Reading the basic face of a RelE toxin: a review of antibody substitutions

The surface covered by this binder is a mostly basic one. Arginine and lysine side chains from the target's helices sit beside a glycine-rich strand, a few exposed hydrophobic residues and the end of the chain. The target is the addiction module toxin RelE from the Parcubacteria group, the toxin half of a toxin-antitoxin pair. The binder is an antibody Fv, a heavy-chain and a light-chain variable domain, numbered here sequentially along each chain.

The structures and the binding effects described here were all computed, not measured, and whether any of these designs really binds is unknown.

Target sequence: MEIVFSNARAQKFFENIDKHIRPRVVRGLELLERYGNALGMPHSKALGGGLFELRIIGITHIRFVYAFSRNRIFILHIFHKKTVRIAQHDIAYARAQFKAWRRGIA

Starting design: VH: EVQLVESGAEVKKPGSSVKVSCKASGGSFSNGAYTWVRQAPGQGLEWVGGFLPIAGLGNYAQKFQGRVTITADESTSTAYMELTSLTSEDTAVYYCARSENPFGGWFDPWGQGTLVTVSS VL: DIQLTQSPSSLSASVGDRVTITCQASQDIWDSLNWYQQKPGKAPNLLIYDADELHTGVPSRFRGSGSGTDFTFTISSLQPEDIATYYCQQWYDNPPTFGQGTRLEIK

Structure prediction before any mutation:
Amino acid sequence: MEIVFSNARAQKFFENIDKHIRPRVVRGLELLERYGNALGMPHSKALGGGLFELRIIGITHIRFVYAFSRNRIFILHIFHKKTVRIAQHDIAYARAQFKAWRRGIA
Amino acid sequence: EVQLVESGAEVKKPGSSVKVSCKASGGSFSNGAYTWVRQAPGQGLEWVGGFLPIAGLGNYAQKFQGRVTITADESTSTAYMELTSLTSEDTAVYYCARSENPFGGWFDPWGQGTLVTVSS
Amino acid sequence: DIQLTQSPSSLSASVGDRVTITCQASQDIWDSLNWYQQKPGKAPNLLIYDADELHTGVPSRFRGSGSGTDFTFTISSLQPEDIATYYCQQWYDNPPTFGQGTRLEIK
Repeated sequence: MEIVFSNARAQKFFENIDKHIRPRVVRGLELLERYGNALGMPHSKALGGGLFELRIIGITHIRFVYAFSRNRIFILHIFHKKTVRIAQHDIAYARAQFKAWRRGIA
Repeated sequence: EVQLVESGAEVKKPGSSVKVSCKASGGSFSNGAYTWVRQAPGQGLEWVGGFLPIAGLGNYAQKFQGRVTITADESTSTAYMELTSLTSEDTAVYYCARSENPFGGWFDPWGQGTLVTVSS
Repeated sequence: DIQLTQSPSSLSASVGDRVTITCQASQDIWDSLNWYQQKPGKAPNLLIYDADELHTGVPSRFRGSGSGTDFTFTISSLQPEDIATYYCQQWYDNPPTFGQGTRLEIK
């Protein structure tokens, strides 16, 4: 399944990821692209409302929130995680990005 | 615009199986997920399961696990739902629908429905 | 599974009336709720998605609102062609589930 960055903020975050961790981030995205909706724990966790958290092995401080729409995977939000759980404001941001994109295809 | 046309009504005996079809036309078949929702006579709507053709994987309601399989044939733009070990409680209209994603979202469009009657 | 409870189960109203139907979820589902119209003998038809977004081609007399656990569907001025059963549907968590339906008739 093709991966698309849904907005410029997510794209820029990805482009600026530290070179020392980038190979592992790229590997995590390759797993997501290859397995799609079959990707499960420990790599993926459902967040509700069609949102999923991508977890990169060996990287605990960066999280991706993504969703499926049609035959593609949308990276909605990438952020620095400061606690074990994703902050509600980061989930809310990702949900708003997904809603905005879905309005454009409705 | 995509249109979904389902196979005709079926009468089945308890313990048998049914396979219903859902043919997509007027648009891209591979652009979305296909789902089944059923409605028993005089009752509400119940999600049975969904299938994403590109990934080849189904997602089914727990009560149907082991009895239902949803598949697709991209060459004919047709999705299929097979339900096994039928009982009278399976008597319903079976609607196919295109779903926004493999986990549901909104359902649009819908087929006209296939009535499956299970009786002796 | 997330349970959706619609109120009322049925109602009768006159042409031109404001009609209100509610849907209550058994847990917080944010705005992951859709509304469908099903006319007698027909498949359901999407009216409103994500609680308050009007689907393309749906008349503006239809409106949805709410978030969390409490949702409202309103027809501002009932028309004869609005005779149908209305369903809410959540997709916050798997499996997607529907409300029991509200049958609307013209008095």

In the starting model, the light chain faced the basic helix. Its Asp31 and Asp52 paired with target Lys99, Asp50 with target Arg102, and Glu53 with target Arg103, while Trp91 and Tyr92 lay over target Gly48, Gly49 and Gly50. The heavy chain reached target Arg70, Asn37 and Phe68, and its Trp106 covered target Arg102 and Ala106. This design was the first template.

1. The first mutant carried heavy-chain R98S, in CDR-H3. Predicted summary for R98S: a neutral change, so the template stayed. Arg98 had no steady contact with the target, and neither did Ser98. With no contact to lose, a small polar residue in place of a long charged one probably had little to disturb.

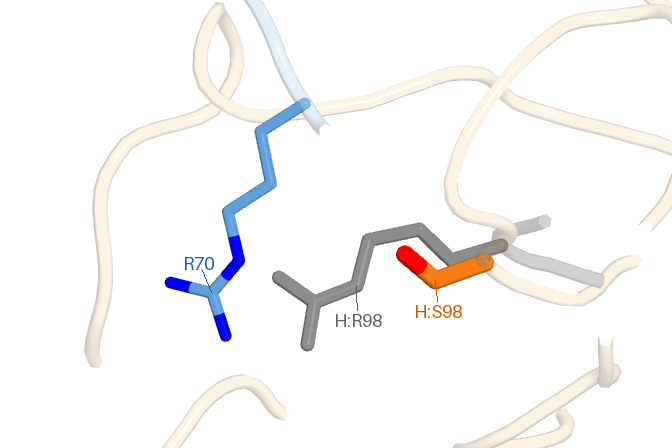
Heavy-chain R98S, with the old side chain in gray, the new one in orange and target Arg70 in blue. Only one of the repeated predictions is pictured each time, with dashes for its possible hydrogen bonds; the discussion ignores those that don't recur across predictions.

2. The next mutant was heavy-chain W106E, near the end of CDR-H3. The W106E variant should bind the target less tightly than the template, which was kept. Trp106 had lain against target Arg102 and Ala106; the model gave no reliable placement for Glu106. The likely cost was the loss of a broad aromatic surface, which a smaller, charged side chain cannot replace.

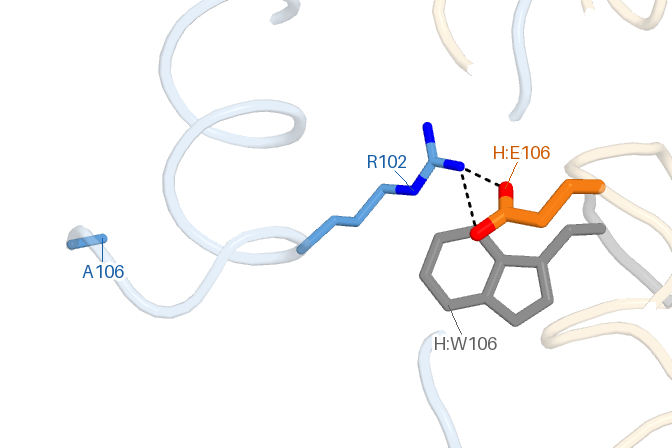
Heavy-chain W106E beside target Arg102 and Ala106.

3. Heavy-chain N31D altered CDR-H1. The N31D variant showed improved predicted binding to the target and became the new template. Asn31 had packed against target Arg70, whereas Asp31 made only slight contact with target Arg70 and Asn71. The contacts alone therefore do not explain the gain; a plausible reason is that a negative charge suits the neighborhood of Arg70.

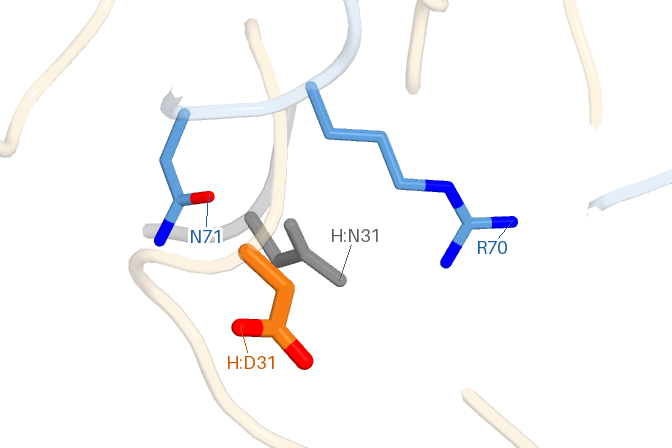
Heavy-chain N31D beside target Arg70 and Asn71.

4. Heavy-chain I54K placed a charged residue in CDR-H2. Predicted summary for I54K: a neutral change, and the template was retained. Both Ile54 and Lys54 packed against target Asn71, and light-chain Trp30 picked up a contact with target Ala92. The shared contact suggests that this spot did not depend on a purely hydrophobic side chain.

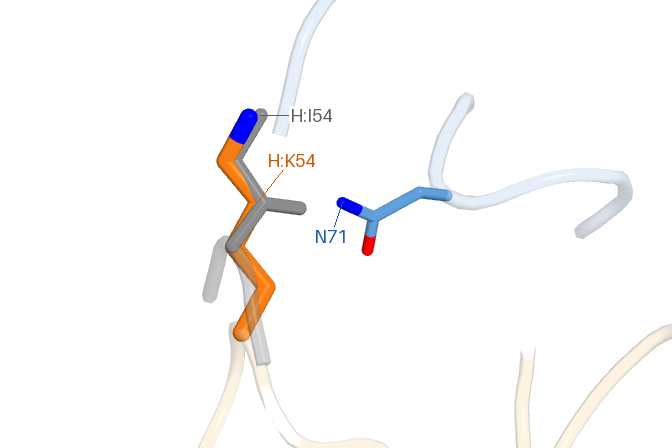
Heavy-chain I54K beside target Asn71.

5. Light-chain W91H changed the center of CDR-L3. The W91H variant should bind the target far less tightly than the template, which stayed in place. Trp91 had covered target Gly49, Gly50, Phe98 and Arg102, but His91 could not be placed with confidence. Histidine is smaller than tryptophan, and probably could not fill the same broad area.

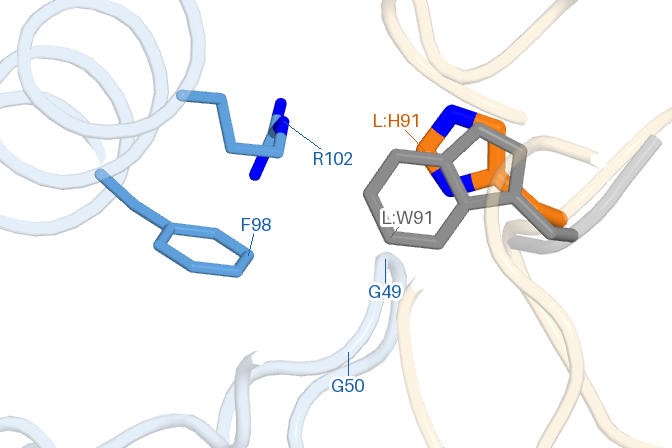
Light-chain W91H beside target Gly49, Gly50, Phe98 and Arg102.

6. Light-chain D50E kept the negative charge in CDR-L2 but lengthened the side chain. The D50E variant showed greatly reduced predicted binding to the target, and the template did not change. Asp50 had formed a salt bridge with target Arg102; the model left the position of Glu50 uncertain. Since the charge was preserved, the extra length was probably the problem.

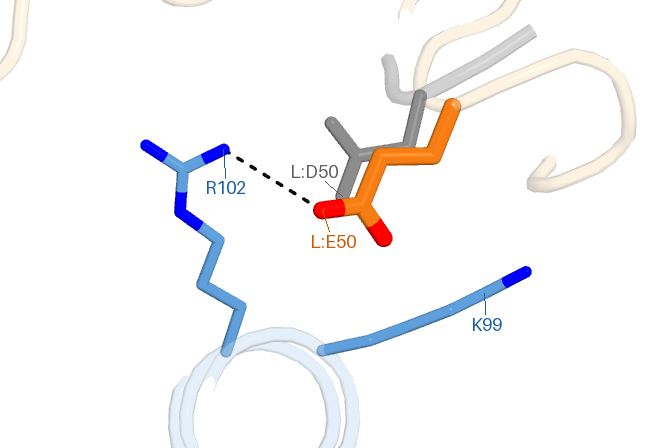
Light-chain D50E beside target Lys99 and Arg102.

7. Heavy-chain F51P fell in CDR-H2. Predicted summary for F51P: an improvement, and this mutant became the template. Neither Phe51 nor Pro51 had a steady contact with the target, so any benefit was indirect. Around it, heavy-chain Ile54 moved from target Asn71 to Ala38, heavy-chain Pro102 met target Phe68, and light-chain Tyr49 met target Arg103. Heavy-chain Leu52 and Leu57 lost their contacts with target Met1 and Asn37. Proline's stiffness may have favored a better loop shape, though the contacts do not prove it.

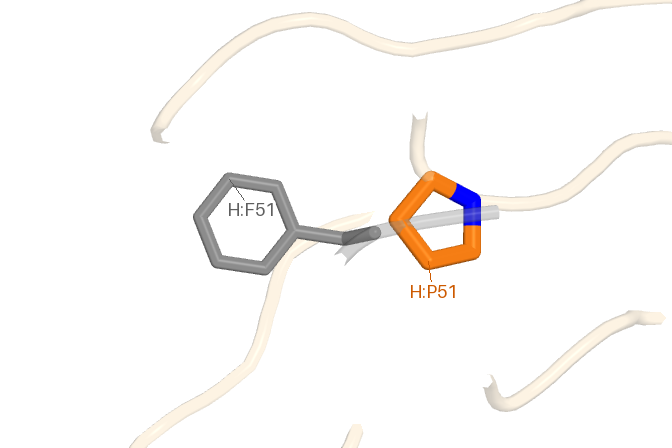
Heavy-chain F51P, where no target residue lies close enough to be drawn.

8. Light-chain Y92M changed CDR-L3. The Y92M variant should bind the target more tightly than the template, and it replaced it. Tyr92 had packed on target Gly48 and Gly49; Met92 kept the contact with Gly48 and the backbone-to-backbone hydrogen bond with Gly49. Light-chain Trp30 gained contacts with target Gly48, Gly49 and Ile91, while heavy-chain Ile54 lost target Ala38. Methionine's slimmer side chain may have made room for Trp30.

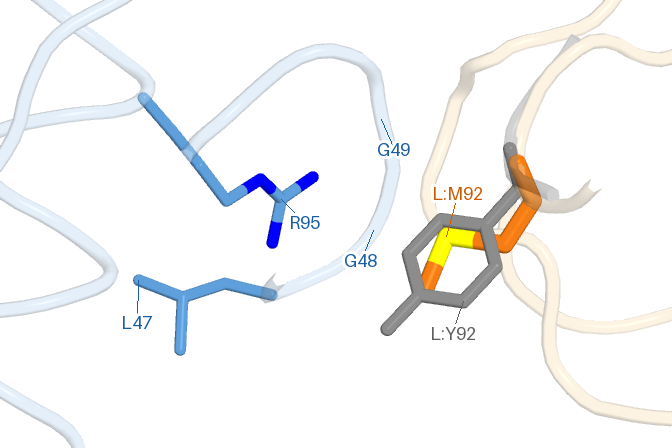
Light-chain Y92M beside target Leu47, Gly48, Gly49 and Arg95.

9. Heavy-chain P102I was made in CDR-H3. The P102I variant showed reduced predicted binding to the target, leaving the template unchanged. Pro102 had rested on target Phe68, while Ile102 packed against target Asn37 instead. Exchanging a hydrophobic partner for a polar one is a likely reason for the loss.

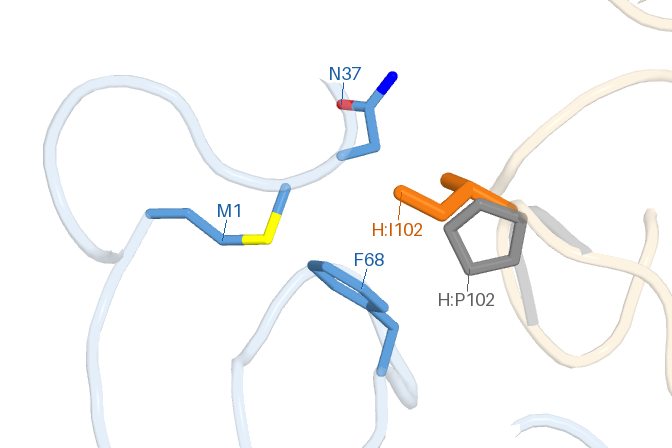
Heavy-chain P102I beside target Met1, Asn37 and Phe68.

10. Light-chain D52S removed a negative charge from CDR-L2. Predicted summary for D52S: a neutral change, and the template was kept. In this template Asp52 only grazed target Lys99, and Ser52 had no steady contact. So little interaction was present beforehand that losing the charge probably mattered little.

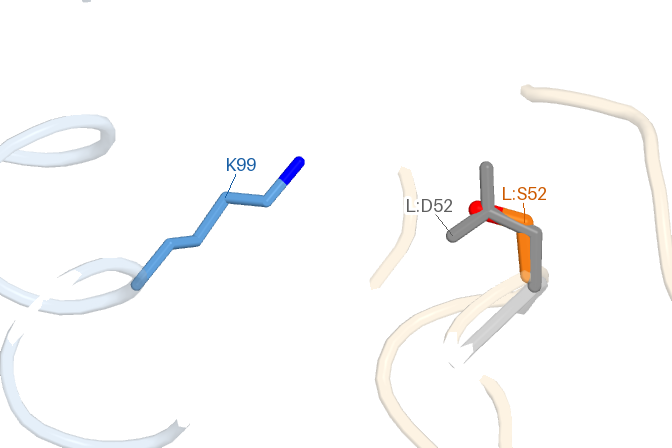
Light-chain D52S beside target Lys99.

11. Heavy-chain D31N returned CDR-H1 to its original residue. The D31N variant should bind the target less tightly than the template, so Asp31 remained. Asp31 had packed on target Arg70; Asn31 made only slight contact with target Arg70 and Asn71. Light-chain Asp52 gained a salt bridge with target Lys99, yet the mutant still ranked lower. As with N31D, the result fits a preference for negative charge near Arg70.

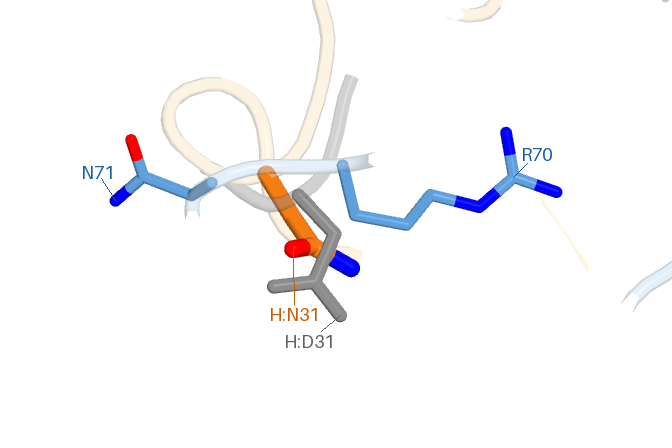
Heavy-chain D31N beside target Arg70 and Asn71.

12. Light-chain D50W put a large aromatic residue in CDR-L2. The D50W variant showed greatly reduced predicted binding to the target, and the template stood. Asp50 had packed on target Lys99 and paired with Arg102. Trp50 packed on target Phe98, Lys99 and Arg102 but could form no salt bridge, and heavy-chain Trp106 lost target Ile105 and Ala106. More contact surface did not compensate, probably because the site needs a compact acid.

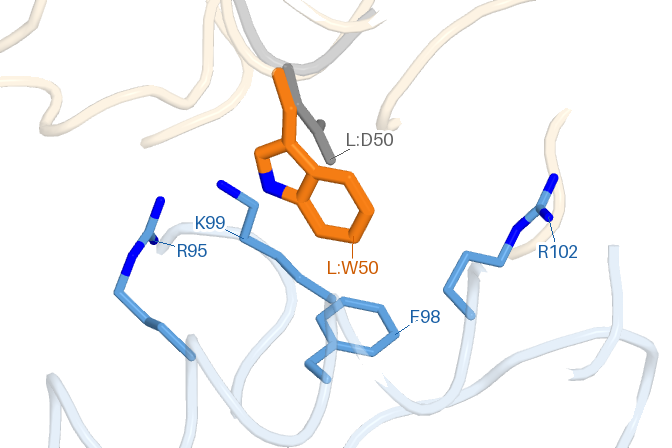
Light-chain D50W beside target Arg95, Phe98, Lys99 and Arg102.

13. Light-chain H55M was another CDR-L2 substitution. Predicted summary for H55M: a neutral change, with the template carried on. His55 had only brushed target Ala106, whereas Met55 packed against it. Alanine offers a small surface, so the added hydrophobic contact was probably worth little.

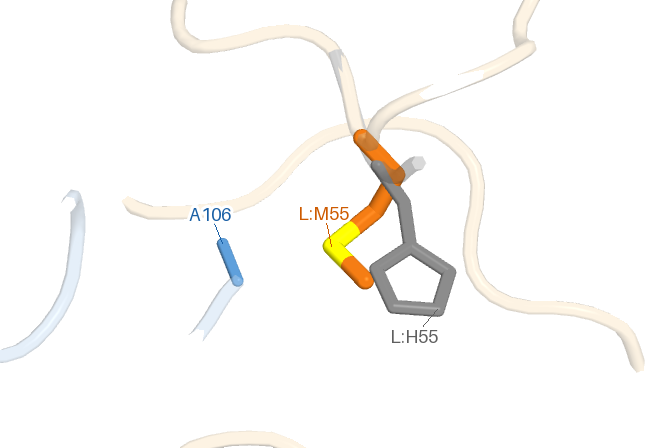
Light-chain H55M beside target Ala106.

14. Heavy-chain F103G stripped a large side chain from CDR-H3. The F103G variant should bind the target more tightly than the template, and it took over that role. Phe103 had packed on target Phe52 and Phe68; Gly103 had no steady contact. A salt bridge between light-chain Asp52 and target Lys99 appeared, but the contacts do not clearly explain the gain. Relief from a bulky side chain is one possibility.

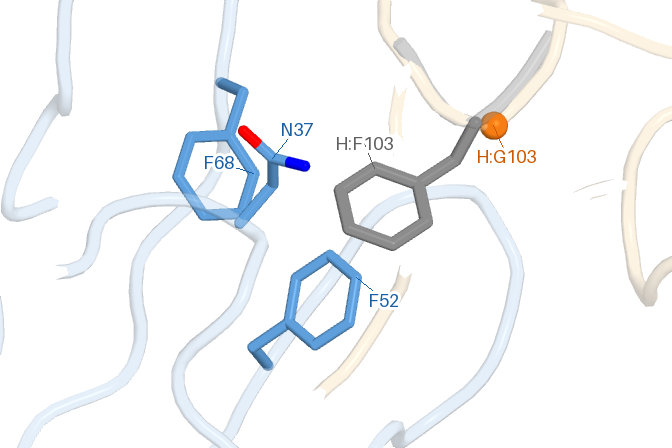
Heavy-chain F103G beside target Asn37, Phe52 and Phe68.

15. Heavy-chain I54K was tried again, now in the newer template. The I54K variant showed unchanged predicted binding to the target, and the template was retained. Ile54 had barely met target Asn37; Lys54 packed on target Ala38 and formed a backbone-to-backbone hydrogen bond with Asn37. Meanwhile heavy-chain Leu52 and Pro53 lost contacts with Asn37, and Glu100 lost its packing on target Arg102. Gains and losses may have roughly balanced.

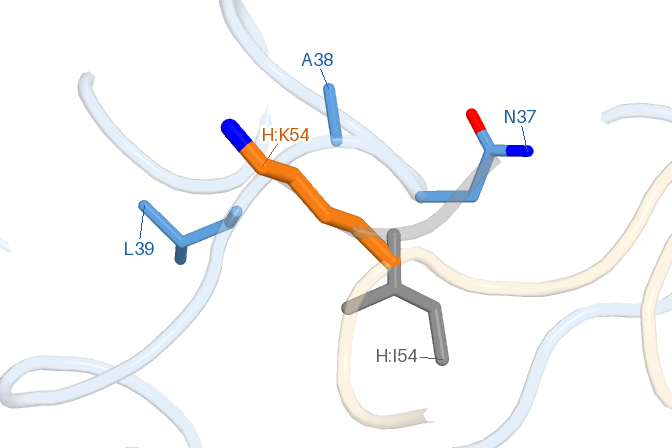
Heavy-chain I54K in the newer template, beside target Asn37, Ala38 and Leu39.

16. Light-chain W91H also returned in this template. Predicted summary for W91H: a large setback, so Trp91 stayed. Trp91 had packed on target Gly49, Gly50, Phe98 and Arg102, while His91 only skimmed the glycines and Arg102. Contacts from heavy-chain Asp31 to target Arg70 and from light-chain Tyr49 to target Arg103 also disappeared. The smaller ring again seems unable to cover this area.

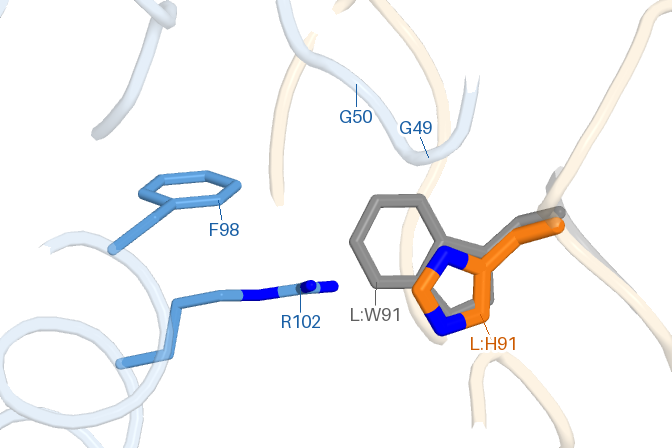
Light-chain W91H in the newer template, beside target Gly49, Gly50, Phe98 and Arg102.

17. Heavy-chain L52N made a CDR-H2 position polar. The L52N variant should bind the target as well as the template, which was not replaced. Leu52 had packed on target Asn37, and Asn52 touched it only lightly. The weaker contact carried no visible penalty, perhaps because a polar partner gains little from leucine.

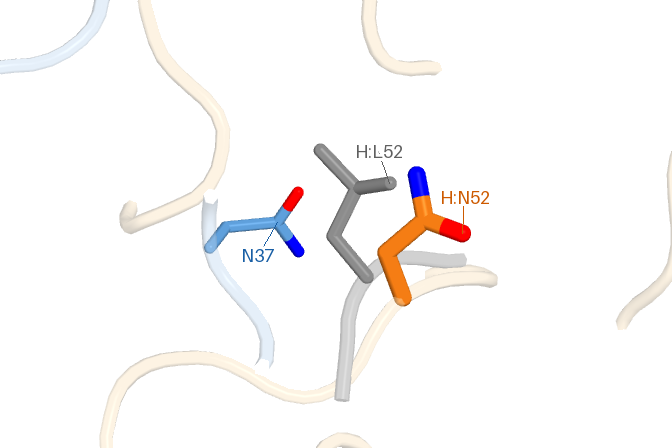
Heavy-chain L52N beside target Asn37.

18. Heavy-chain I54T gave CDR-H2 a smaller, polar residue. The I54T variant showed unchanged predicted binding to the target, and the template held. Ile54 had barely reached target Asn37; Thr54 formed a backbone-to-backbone hydrogen bond with it. Against that, light-chain Asp52 lost its salt bridge with target Lys99. These opposing changes may have offset each other.

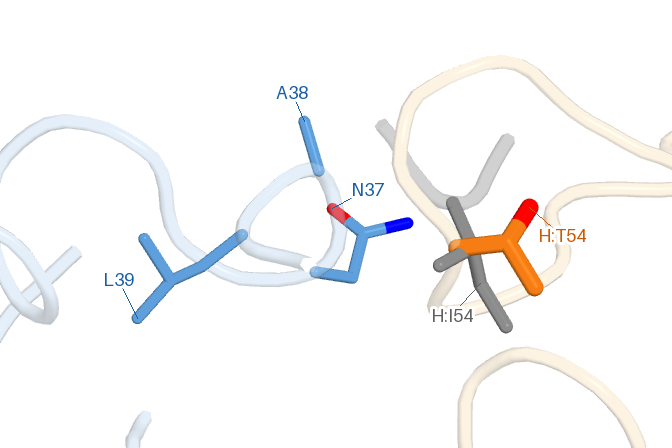
Heavy-chain I54T beside target Asn37, Ala38 and Leu39.

The best design overall was therefore the F103G template, carrying heavy-chain N31D/F51P/F103G and light-chain Y92M. It was predicted to bind far better than the starting design, with a confidently modelled interface.

Final design: VH: EVQLVESGAEVKKPGSSVKVSCKASGGSFSDGAYTWVRQAPGQGLEWVGGPLPIAGLGNYAQKFQGRVTITADESTSTAYMELTSLTSEDTAVYYCARSENPGGGWFDPWGQGTLVTVSS VL: DIQLTQSPSSLSASVGDRVTITCQASQDIWDSLNWYQQKPGKAPNLLIYDADELHTGVPSRFRGSGSGTDFTFTISSLQPEDIATYYCQQWMDNPPTFGQGTRLEIK

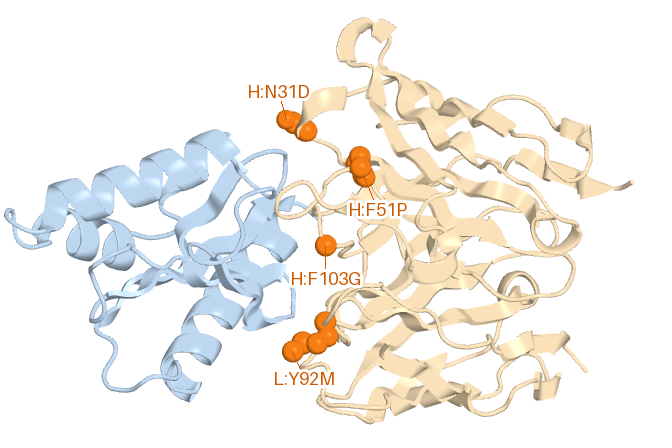
The whole final complex, with the target in pale blue, the binder in pale orange and the side chains that differ from the start as orange spheres.

What the predictions favor on this target is a compact acid and broad aromatic cover on the basic helix, with slimmer residues around them. Light-chain position 50 was the strictest acidic site: Asp paired with target Arg102, and both a longer acid and a large aromatic were predicted to cost much. Light-chain position 91 wanted Trp over target Gly49, Gly50, Phe98 and Arg102, since His failed to match it in two templates. Heavy-chain position 106 likewise favored Trp over Glu, against target Arg102 and Ala106.

Near target Arg70, heavy-chain position 31 favored Asp over Asn in both directions of the exchange. Light-chain position 92 favored Met over Tyr beside target Gly48, and heavy-chain position 102 favored Pro over Ile near target Phe68. Heavy-chain Pro51 and Gly103 were also favored over Phe, though their contacts leave the reasons open.

Other places were forgiving. Heavy-chain position 54 accepted Ile, Lys or Thr, and position 52 accepted Leu or Asn. Light-chain position 55 accepted His or Met. Light-chain Ser52 was tolerated when Asp52 barely touched target Lys99, but it was not retried once a salt bridge had formed there. Light-chain Asp31 and Glu53 make salt bridges in the final model, yet neither was varied, so their importance remains an expectation. The predictions advise against shrinking Trp91, replacing Asp50, or judging a substitution by its count of contacts alone.